Side-chain swaps in a minibinder against an ArsR-type protein

The starting design was a 70-residue minibinder with five strands, set against an HTH arsR-type domain-containing protein from Tumebacillus. All structures were modeled, so every binding effect here is a prediction rather than a measurement.

Target sequence: MEKKQKKVIDVTLEQSKLLASALRMQIMNLIAETPRTAKQVADLLQKTPGNIHYHMQRLYDADLLELVDTRTVGGVVEKYYLSKGTQFNTQTLAEDSFPISEQLLENRTRVASRMILSAEEAQAFLEEFHGLLHKYEMREVTGDEYVINLFFGKMKAEGEE

Starting binder sequence: GERKEIERRIGDTLKILTIEQPSERILVVTNYVADYKLGLYNTTTYVYTYDENGELLSIDTTYIFGKLPR

Predicted complex (target, then binder):
Amino acid sequence: MEKKQKKVIDVTLEQSKLLASALRMQIMNLIAETPRTAKQVADLLQKTPGNIHYHMQRLYDADLLELVDTRTVGGVVEKYYLSKGTQFNTQTLAEDSFPISEQLLENRTRVASRMILSAEEAQAFLEEFHGLLHKYEMREVTGDEYVINLFFGKMKAEGEE
Amino acid sequence: GERKEIERRIGDTLKILTIEQPSERILVVTNYVADYKLGLYNTTTYVYTYDENGELLSIDTTYIFGKLPR
Repeated sequence: MEKKQKKVIDVTLEQSKLLASALRMQIMNLIAETPRTAKQVADLLQKTPGNIHYHMQRLYDADLLELVDTRTVGGVVEKYYLSKGTQFNTQTLAEDSFPISEQLLENRTRVASRMILSAEEAQAFLEEFHGLLHKYEMREVTGDEYVINLFFGKMKAEGEE
Repeated sequence: GERKEIERRIGDTLKILTIEQPSERILVVTNYVADYKLGLYNTTTYVYTYDENGELLSIDTTYIFGKLPR
């Protein structure tokens, strides 16, 4: 029988930025129902403890984690964290969609295109784009975190007739 | 609406991407990830809502974490 929060948790845009990370999603999943220290999470993900500690601290500071136990063993403080819940919802309005600031990125690449598409072609494009993202998200988690933000939409009609 | 599914497997991880359009103004994209080594799953669902002119109004995102069934 689970003892964890079962309610849907609405999160802010700032909290959603943290959830839009493959590594932080893995961390959240590992401690969704089982309290763990940063070292325990690092061992399970085969990442360095310092890297995991940094990400867990960000999640905790954003109120997505709960500190549920603190132990001192041999003069070393061990903090056990648990996710605040198992379901998190956010709504992003079109003007605020995907709120990761470009200023957080280095070596940025910009691609722009203006295309004439039918409604069917626009739908197919979006589906293919999601498929491309899925392909790369299925790879072994190694390397650095990269972010893609796509603005894709129909241009508003201009002028009156 | 048409439903598309893309399945990929890497070691003990299974990922399934589902894309469907239940109405003219709603597109639903679901990313399911199962980790059989840890016995855990997560699901991220994006619901895109459009107005009558085809302009995006909002994206509703749900993150669900749980244990794989046994």

The binder's fifth strand paired through backbone hydrogen bonds with the target segment from Thr86 to Ala94. From that strand, Tyr63 and Phe65 reached the target surface around Met25 and Phe88. The fourth strand met target Asn29 and Leu30, while the first three lay against the target's Gln123 to Met138 stretch. Each variant was built on the best design so far and compared with it.

The first variant was Y63F/F65E. Binder Tyr63 had rested against target Leu19, Met25 and Phe88, and Phe65 against target Met25, Met28, Asn29, Ala32 and Phe88. The thing to know about this pair is that it greatly weakened the predicted interaction. No reliable pose emerged. A charged glutamate probably suited this largely nonpolar patch poorly.

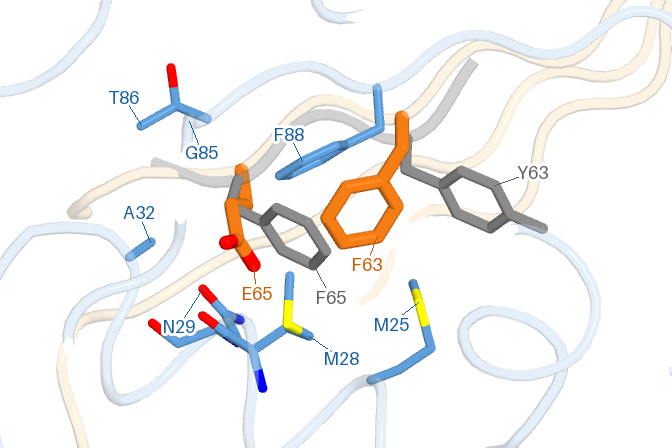
Y63F/F65E overlaid on the earlier pose near target Met25, Met28 and Phe88, with old side chains gray, new ones orange and target residues blue. Throughout, dashed lines are the polar contacts of just the one model drawn; the discussion ignores those that don't recur across predictions.

In L17I/L38K, binder Leu17 had lain against target His130 and His134, while Leu38 grazed target Leu30 and Leu44. For this binder, the modeled association was strongly disfavored, with no dependable pose. A charge beside the target's leucines could have been costly, as could isoleucine's different branching.

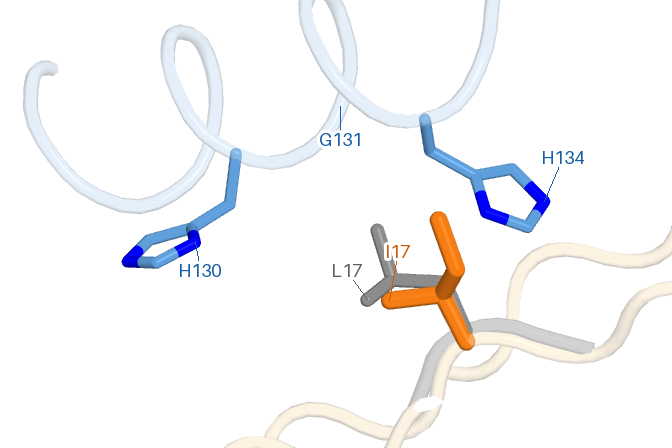
L17I overlaid on the earlier pose beside target His130, Gly131 and His134.

K15Q/Y63F removed the hydroxyl from binder Tyr63 and replaced Lys15, which had touched target Met138 and hydrogen-bonded to the backbone of target Glu137. In this binder, the swaps did not appreciably alter predicted binding. Gln15 made no lasting contact, while Phe63 kept the tyrosine's partners and added target Ser16. The hydroxyl appeared dispensable, though the pair was not kept.

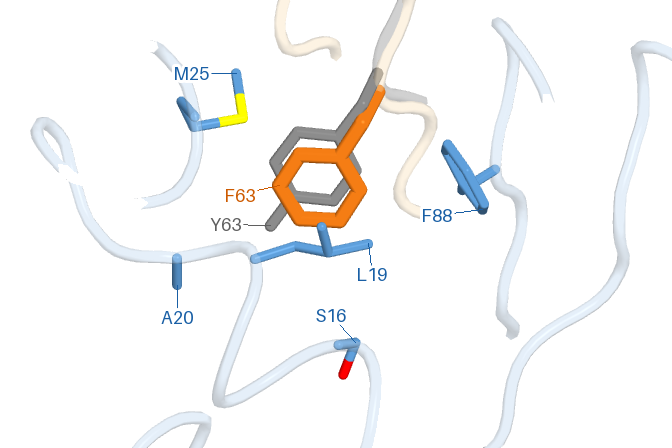
Y63F among target Ser16, Leu19, Met25 and Phe88.

Y63F/G66R combined the same ring swap with a change at binder Gly66, which had only brushed target Asn29 and Glu33. This pair strengthened the predicted interaction and was carried forward. Phe63 again reached target Ser16. Arg66 hydrogen-bonded to target Thr86 and, through its backbone, to target Asn29, and binder Asn42 also gained a bond to that asparagine. These polar links may have outweighed the arginine's closeness to the like charge of target Lys6, although neither swap was tested alone.

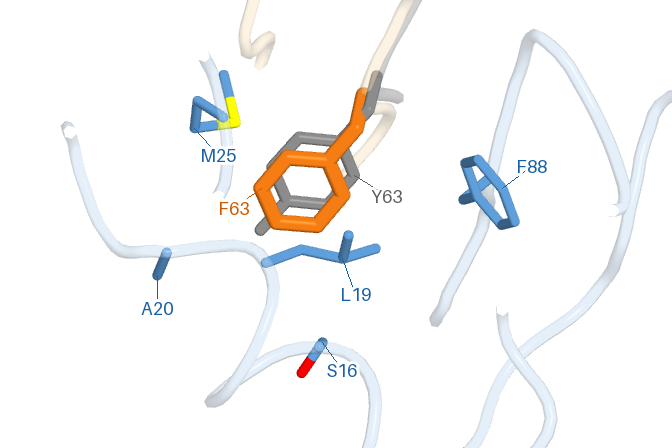
Y63F with target Leu19, Ala20, Met25 and Phe88.

Next came N31D/T44V, where binder Asn31 had marginal contact with target His134, and Thr44 with target Met25. For the binder carrying both, the computed association was favored, and it became the best design so far. Asp31 had no regular partner, but Val44 settled against target Met25. Trading a hydroxyl for a methyl plausibly suited the methionine, though new contacts at binder Ile6, Lys15 and Ser58 may also have contributed.

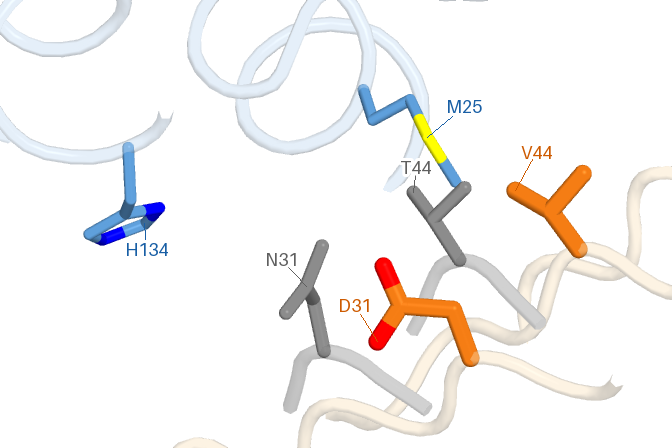
T44V and N31D with target Met25 and His134.

E5H/K67H replaced binder Glu5, whose backbone bonded to target Gln123, and Lys67, by then scarcely in reach of target Glu33. These swaps reduced predicted binding. His67 hydrogen-bonded to target Glu33, but His5 held no contact, and binder Ile6 and Leu38 slipped off target Glu127 and Leu44. The new bond apparently did not make up for the losses.

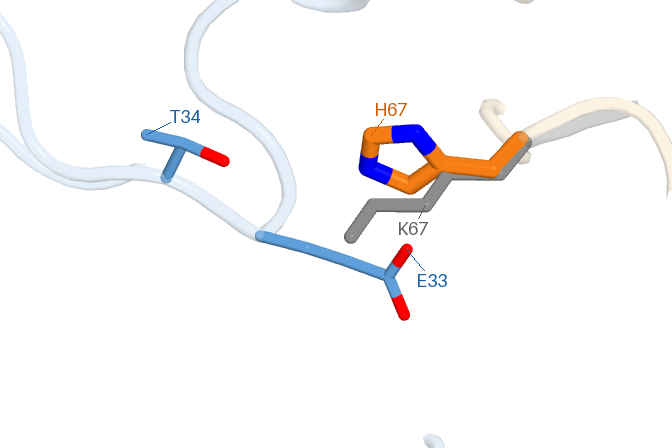
K67H near target Glu33 and Thr34, with the old binder overlaid on the new pose.

In I64L/F65Y, binder Ile64 had leaned on target Gln87, and Phe65 on target Met25, Met28, Asn29 and Phe88. The thing to know about these swaps is that they sharply weakened the modeled interaction, leaving no trustworthy pose. The patch may have had no room for a hydroxyl, or the strand may have needed isoleucine, whose branching near the backbone favors an extended shape.

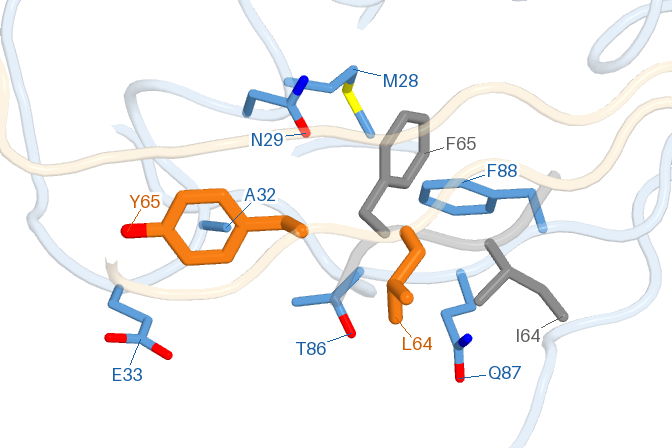
F65Y and I64L near target Met28, Ala32, Gln87 and Phe88.

F63M/F65A removed both binder rings from the surface around target Leu19, Met25, Met28 and Phe88. The predicted association was heavily disfavored, and the binder found no convincing pose. Flexible methionine and small alanine probably could not fill the space the rings had occupied. Every swap at position 65 had fared very badly, though always alongside a second change.

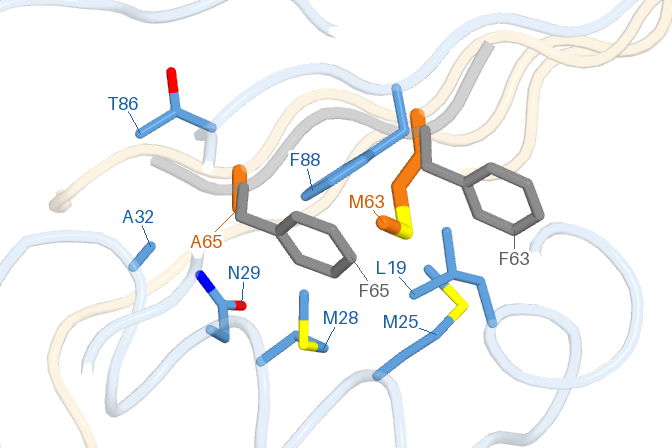
F63M/F65A overlaid on the earlier pose near target Leu19, Met25 and Phe88.

Y41W/R66K changed binder Tyr41 and Arg66, both bonded through their backbones to target Asn29, with the arginine also bonded to target Thr86. Predicted binding was essentially unaltered, and the pair was not adopted. The backbone bonds survived, while the links from position 66 to target Thr86 disappeared, suggesting that those links were not essential.

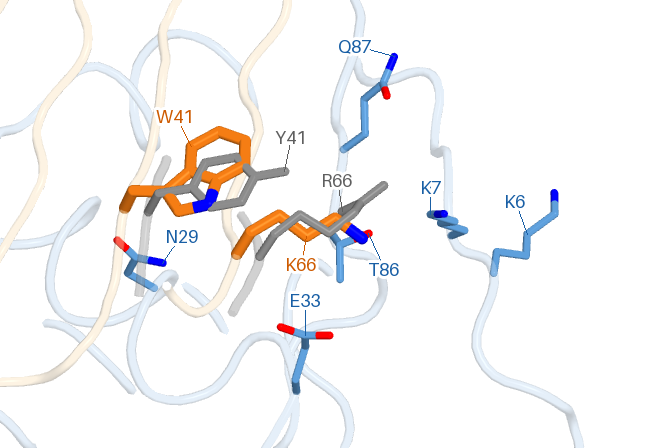
R66K and Y41W near target Lys6, Asn29 and Thr86.

In N42D/L57Y, binder Asn42 had touched target Met25 and hydrogen-bonded to target Asn29, while Leu57 paired with the backbone of target Ala94. This combination greatly weakened the predicted interaction. Tyr57 kept the pairing and added target Leu93, but Asp42 lost the bond to target Asn29, and several contacts elsewhere faded. Aspartate cannot donate a hydrogen bond as asparagine can, and its negative charge may have sat badly against the methionine.

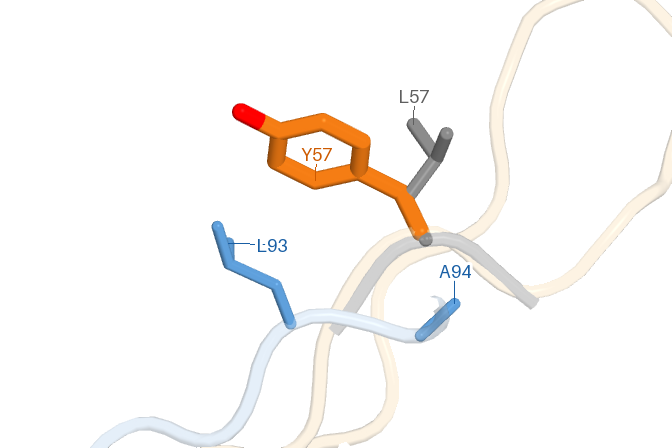
L57Y beside target Leu93 and Ala94, with the old binder overlaid on the new pose.

R8F/Y41G replaced binder Arg8, now lying against target Glu127, and Tyr41, whose backbone held target Asn29. For this binder, the modeled association was disfavored. Phe8 met target His130 and Gly131 instead, Gly41 kept the backbone bond, and binder Arg66 let go of target Thr86. Losing a positive charge near the glutamate may have hurt, or glycine may have loosened the fourth strand.

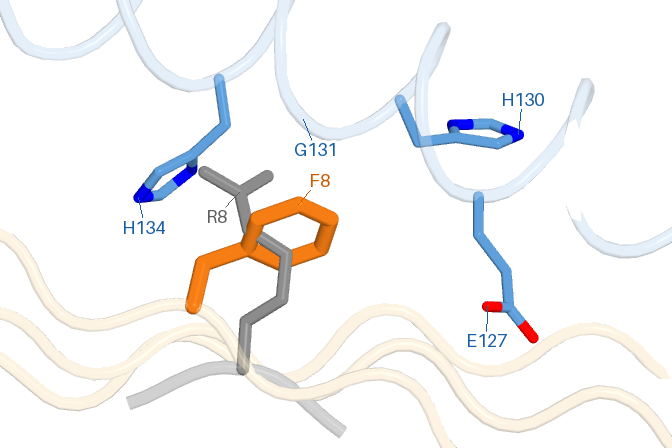
R8F near target Glu127, His130, Gly131 and His134.

In T43M/L56H, binder Thr43 had skimmed target Met25, and Leu56 had rested on target Ala94. The swaps made no clear difference to predicted binding and were left behind. Met43 stayed peripheral and His56 still covered the alanine, so a ring seemed acceptable there.

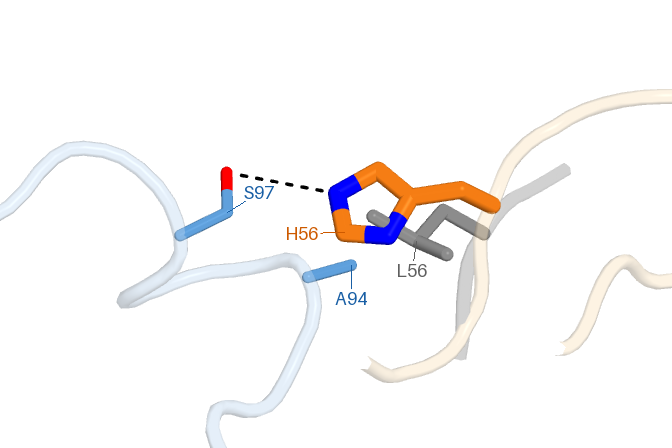
L56H beside target Ala94 and Ser97.

L38W/L56A enlarged binder Leu38, which touched target Leu30 and Leu44, and shortened Leu56 at target Ala94. The thing to know about this pair is that it severely weakened the computed interaction. No credible pose remained. Tryptophan may have crowded the target's leucines, or alanine may have been too small to cover its partner.

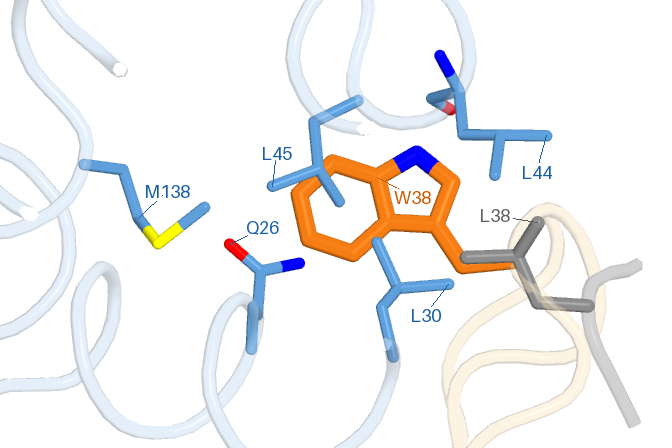
L38W overlaid on the earlier pose near target Leu30, Leu44 and Leu45.

R8H/T61L changed binder Arg8, next to target Glu127, and Thr61, paired with the backbone of target Thr90. The predicted association was less favorable than in the best design so far. Leu61 kept the pairing and added packing against that threonine, but His8 had no steady partner. As with R8F, losing the arginine's charge was a possible cost, as was losing a strand-favoring threonine.

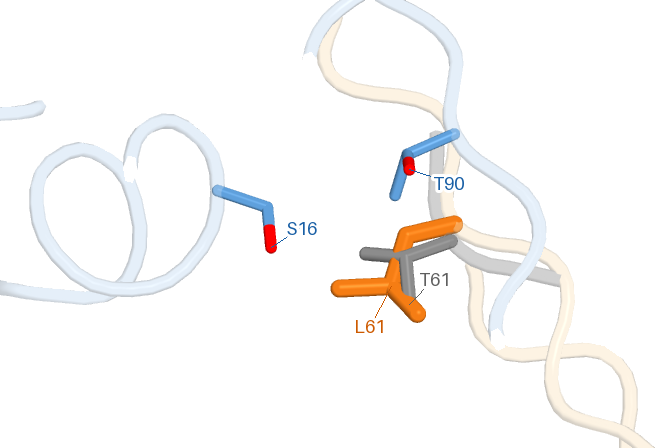
T61L near target Ser16 and Thr90.

In L56F/S58K, binder Leu56 had sat on target Ala94, and Ser58 against target Gln91 and Leu93. In this binder, the swaps boosted predicted binding, and both were carried forward. The new residues kept the same partners, and binder Asp60 lost its packing on target Gln91, so the contacts did not explain the gain. The larger side chains may simply have covered that surface more fully.

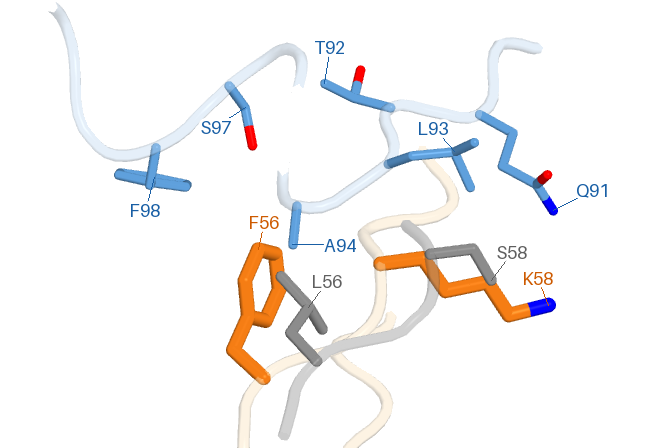
S58K and L56F along target Gln91, Leu93 and Ala94.

Q21R/N42R replaced binder Gln21, now without a regular partner, and Asn42, which touched target Met25 and bonded to target Asn29. The pair left the predicted interaction about the same and was not kept. Arg21 grazed target Gln123, and Arg42 lay against both of the asparagine's partners without the hydrogen bond. Its long side chain may have compensated through packing in a way that aspartate could not.

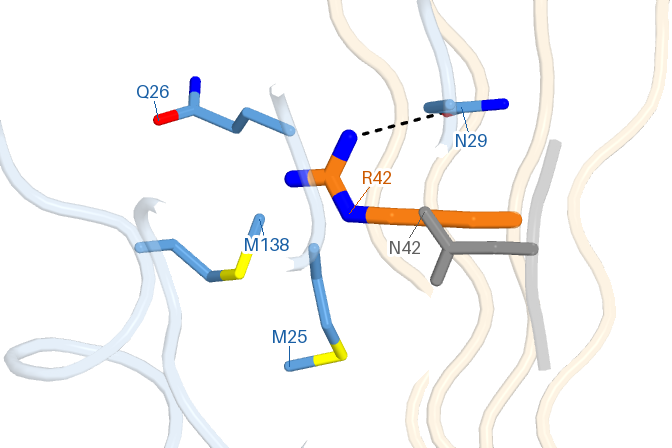
N42R near target Met25, Gln26 and Asn29.

V29I/Y46K changed two binder residues that had no persistent target contact at this stage. For the binder carrying them, the modeled association was on par with the best design so far, which was retained. Ile29 reached target His130 and Lys46 found no partner, suggesting that a little more packing on that histidine was worth little.

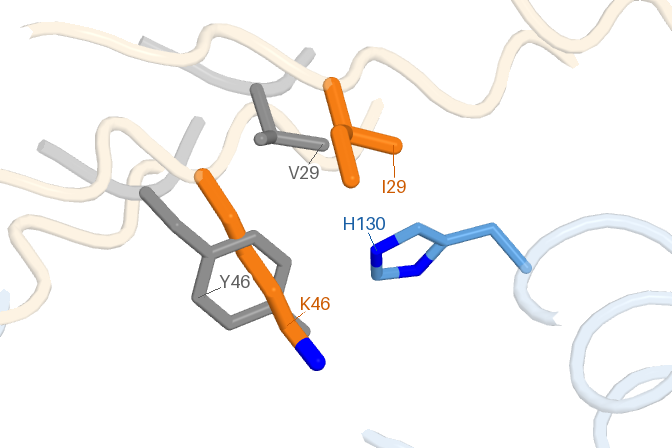
V29I and Y46K with target His130.

In D60N/R70Q, binder Asp60 had hydrogen-bonded to target Gln91, while Arg70 had no settled contact. These swaps did not noticeably alter predicted binding and were not adopted. Asn60 rested against the glutamine without the bond, so neither that bond nor the charge seemed necessary.

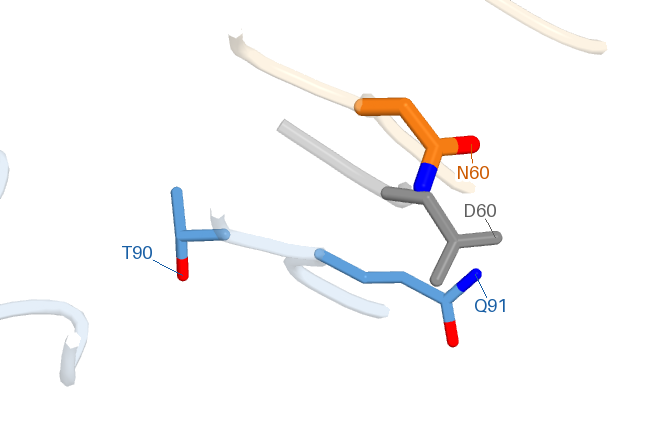
D60N beside target Thr90 and Gln91.

K4F/L17I replaced binder Lys4 and Leu17, neither of which still touched the target consistently. The pair greatly weakened the predicted interaction. Phe4 reached target Gln123 and Ile17 target His130, but binder Asn42 lost its bond to target Asn29. That loss alone was an unlikely explanation, since the N42R variant had tolerated it. Both variants containing L17I fared very badly, perhaps through an effect on the binder's own sheet.

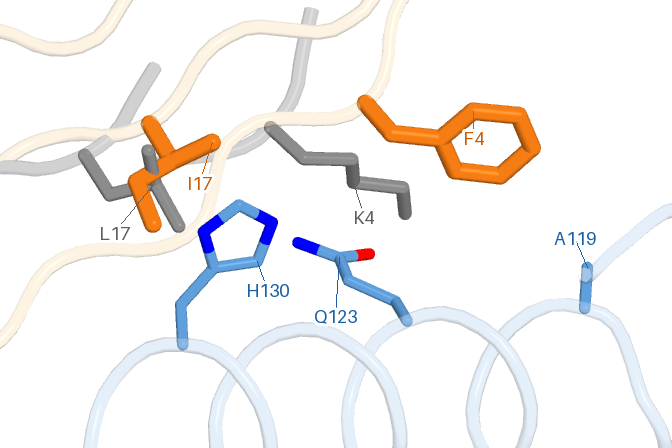
K4F and L17I near target Ala119, Gln123 and His130.

The best design overall carried N31D/T44V/L56F/S58K/Y63F/G66R. It was predicted to bind far better than the start, with a confidently modeled interface.

Final binder sequence: GERKEIERRIGDTLKILTIEQPSERILVVTDYVADYKLGLYNTVTYVYTYDENGEFLKIDTTFIFRKLPR

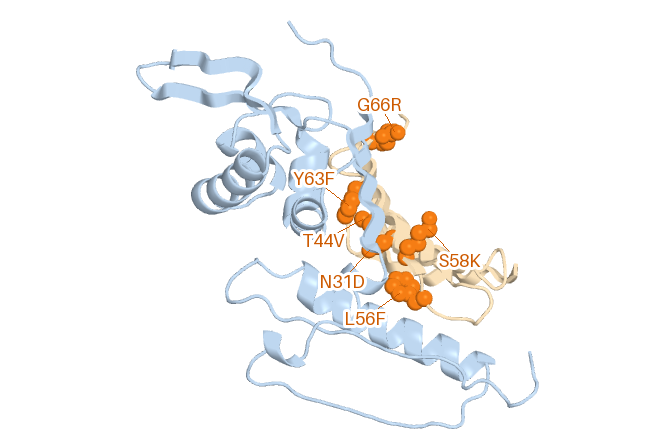
The final complex, with the target pale blue, the binder pale orange and the side chains that differ from the start as orange spheres.

The predictions favored a binder whose fifth strand paired with the target from Thr86 to Ala94, with phenylalanines at binder positions 63 and 65 covering the surface around target Leu19, Met25, Met28 and Phe88. Beside the rings, they favored nonpolar Val44 against target Met25 and a long, positive side chain at binder position 66. Target Asn29 took backbone bonds from binder positions 41 and 66, with asparagine or arginine acceptable at 42. Toward target Leu93 and Ala94, they favored a bulky residue at binder position 56 together with lysine at 58.

Since swaps came in pairs, the warnings apply to single positions only by inference. The predictions argued against replacing binder Phe65, even with tyrosine, and against lysine or tryptophan in place of Leu38 beside the target's leucines. They also disfavored variants with aspartate at binder position 42, alanine at 56, isoleucine at 17 or a ring in place of Arg8. Added contacts near target Gln123 and His130 brought no predicted gain, so preserving the strand pairing and its nonpolar packing appeared to matter more.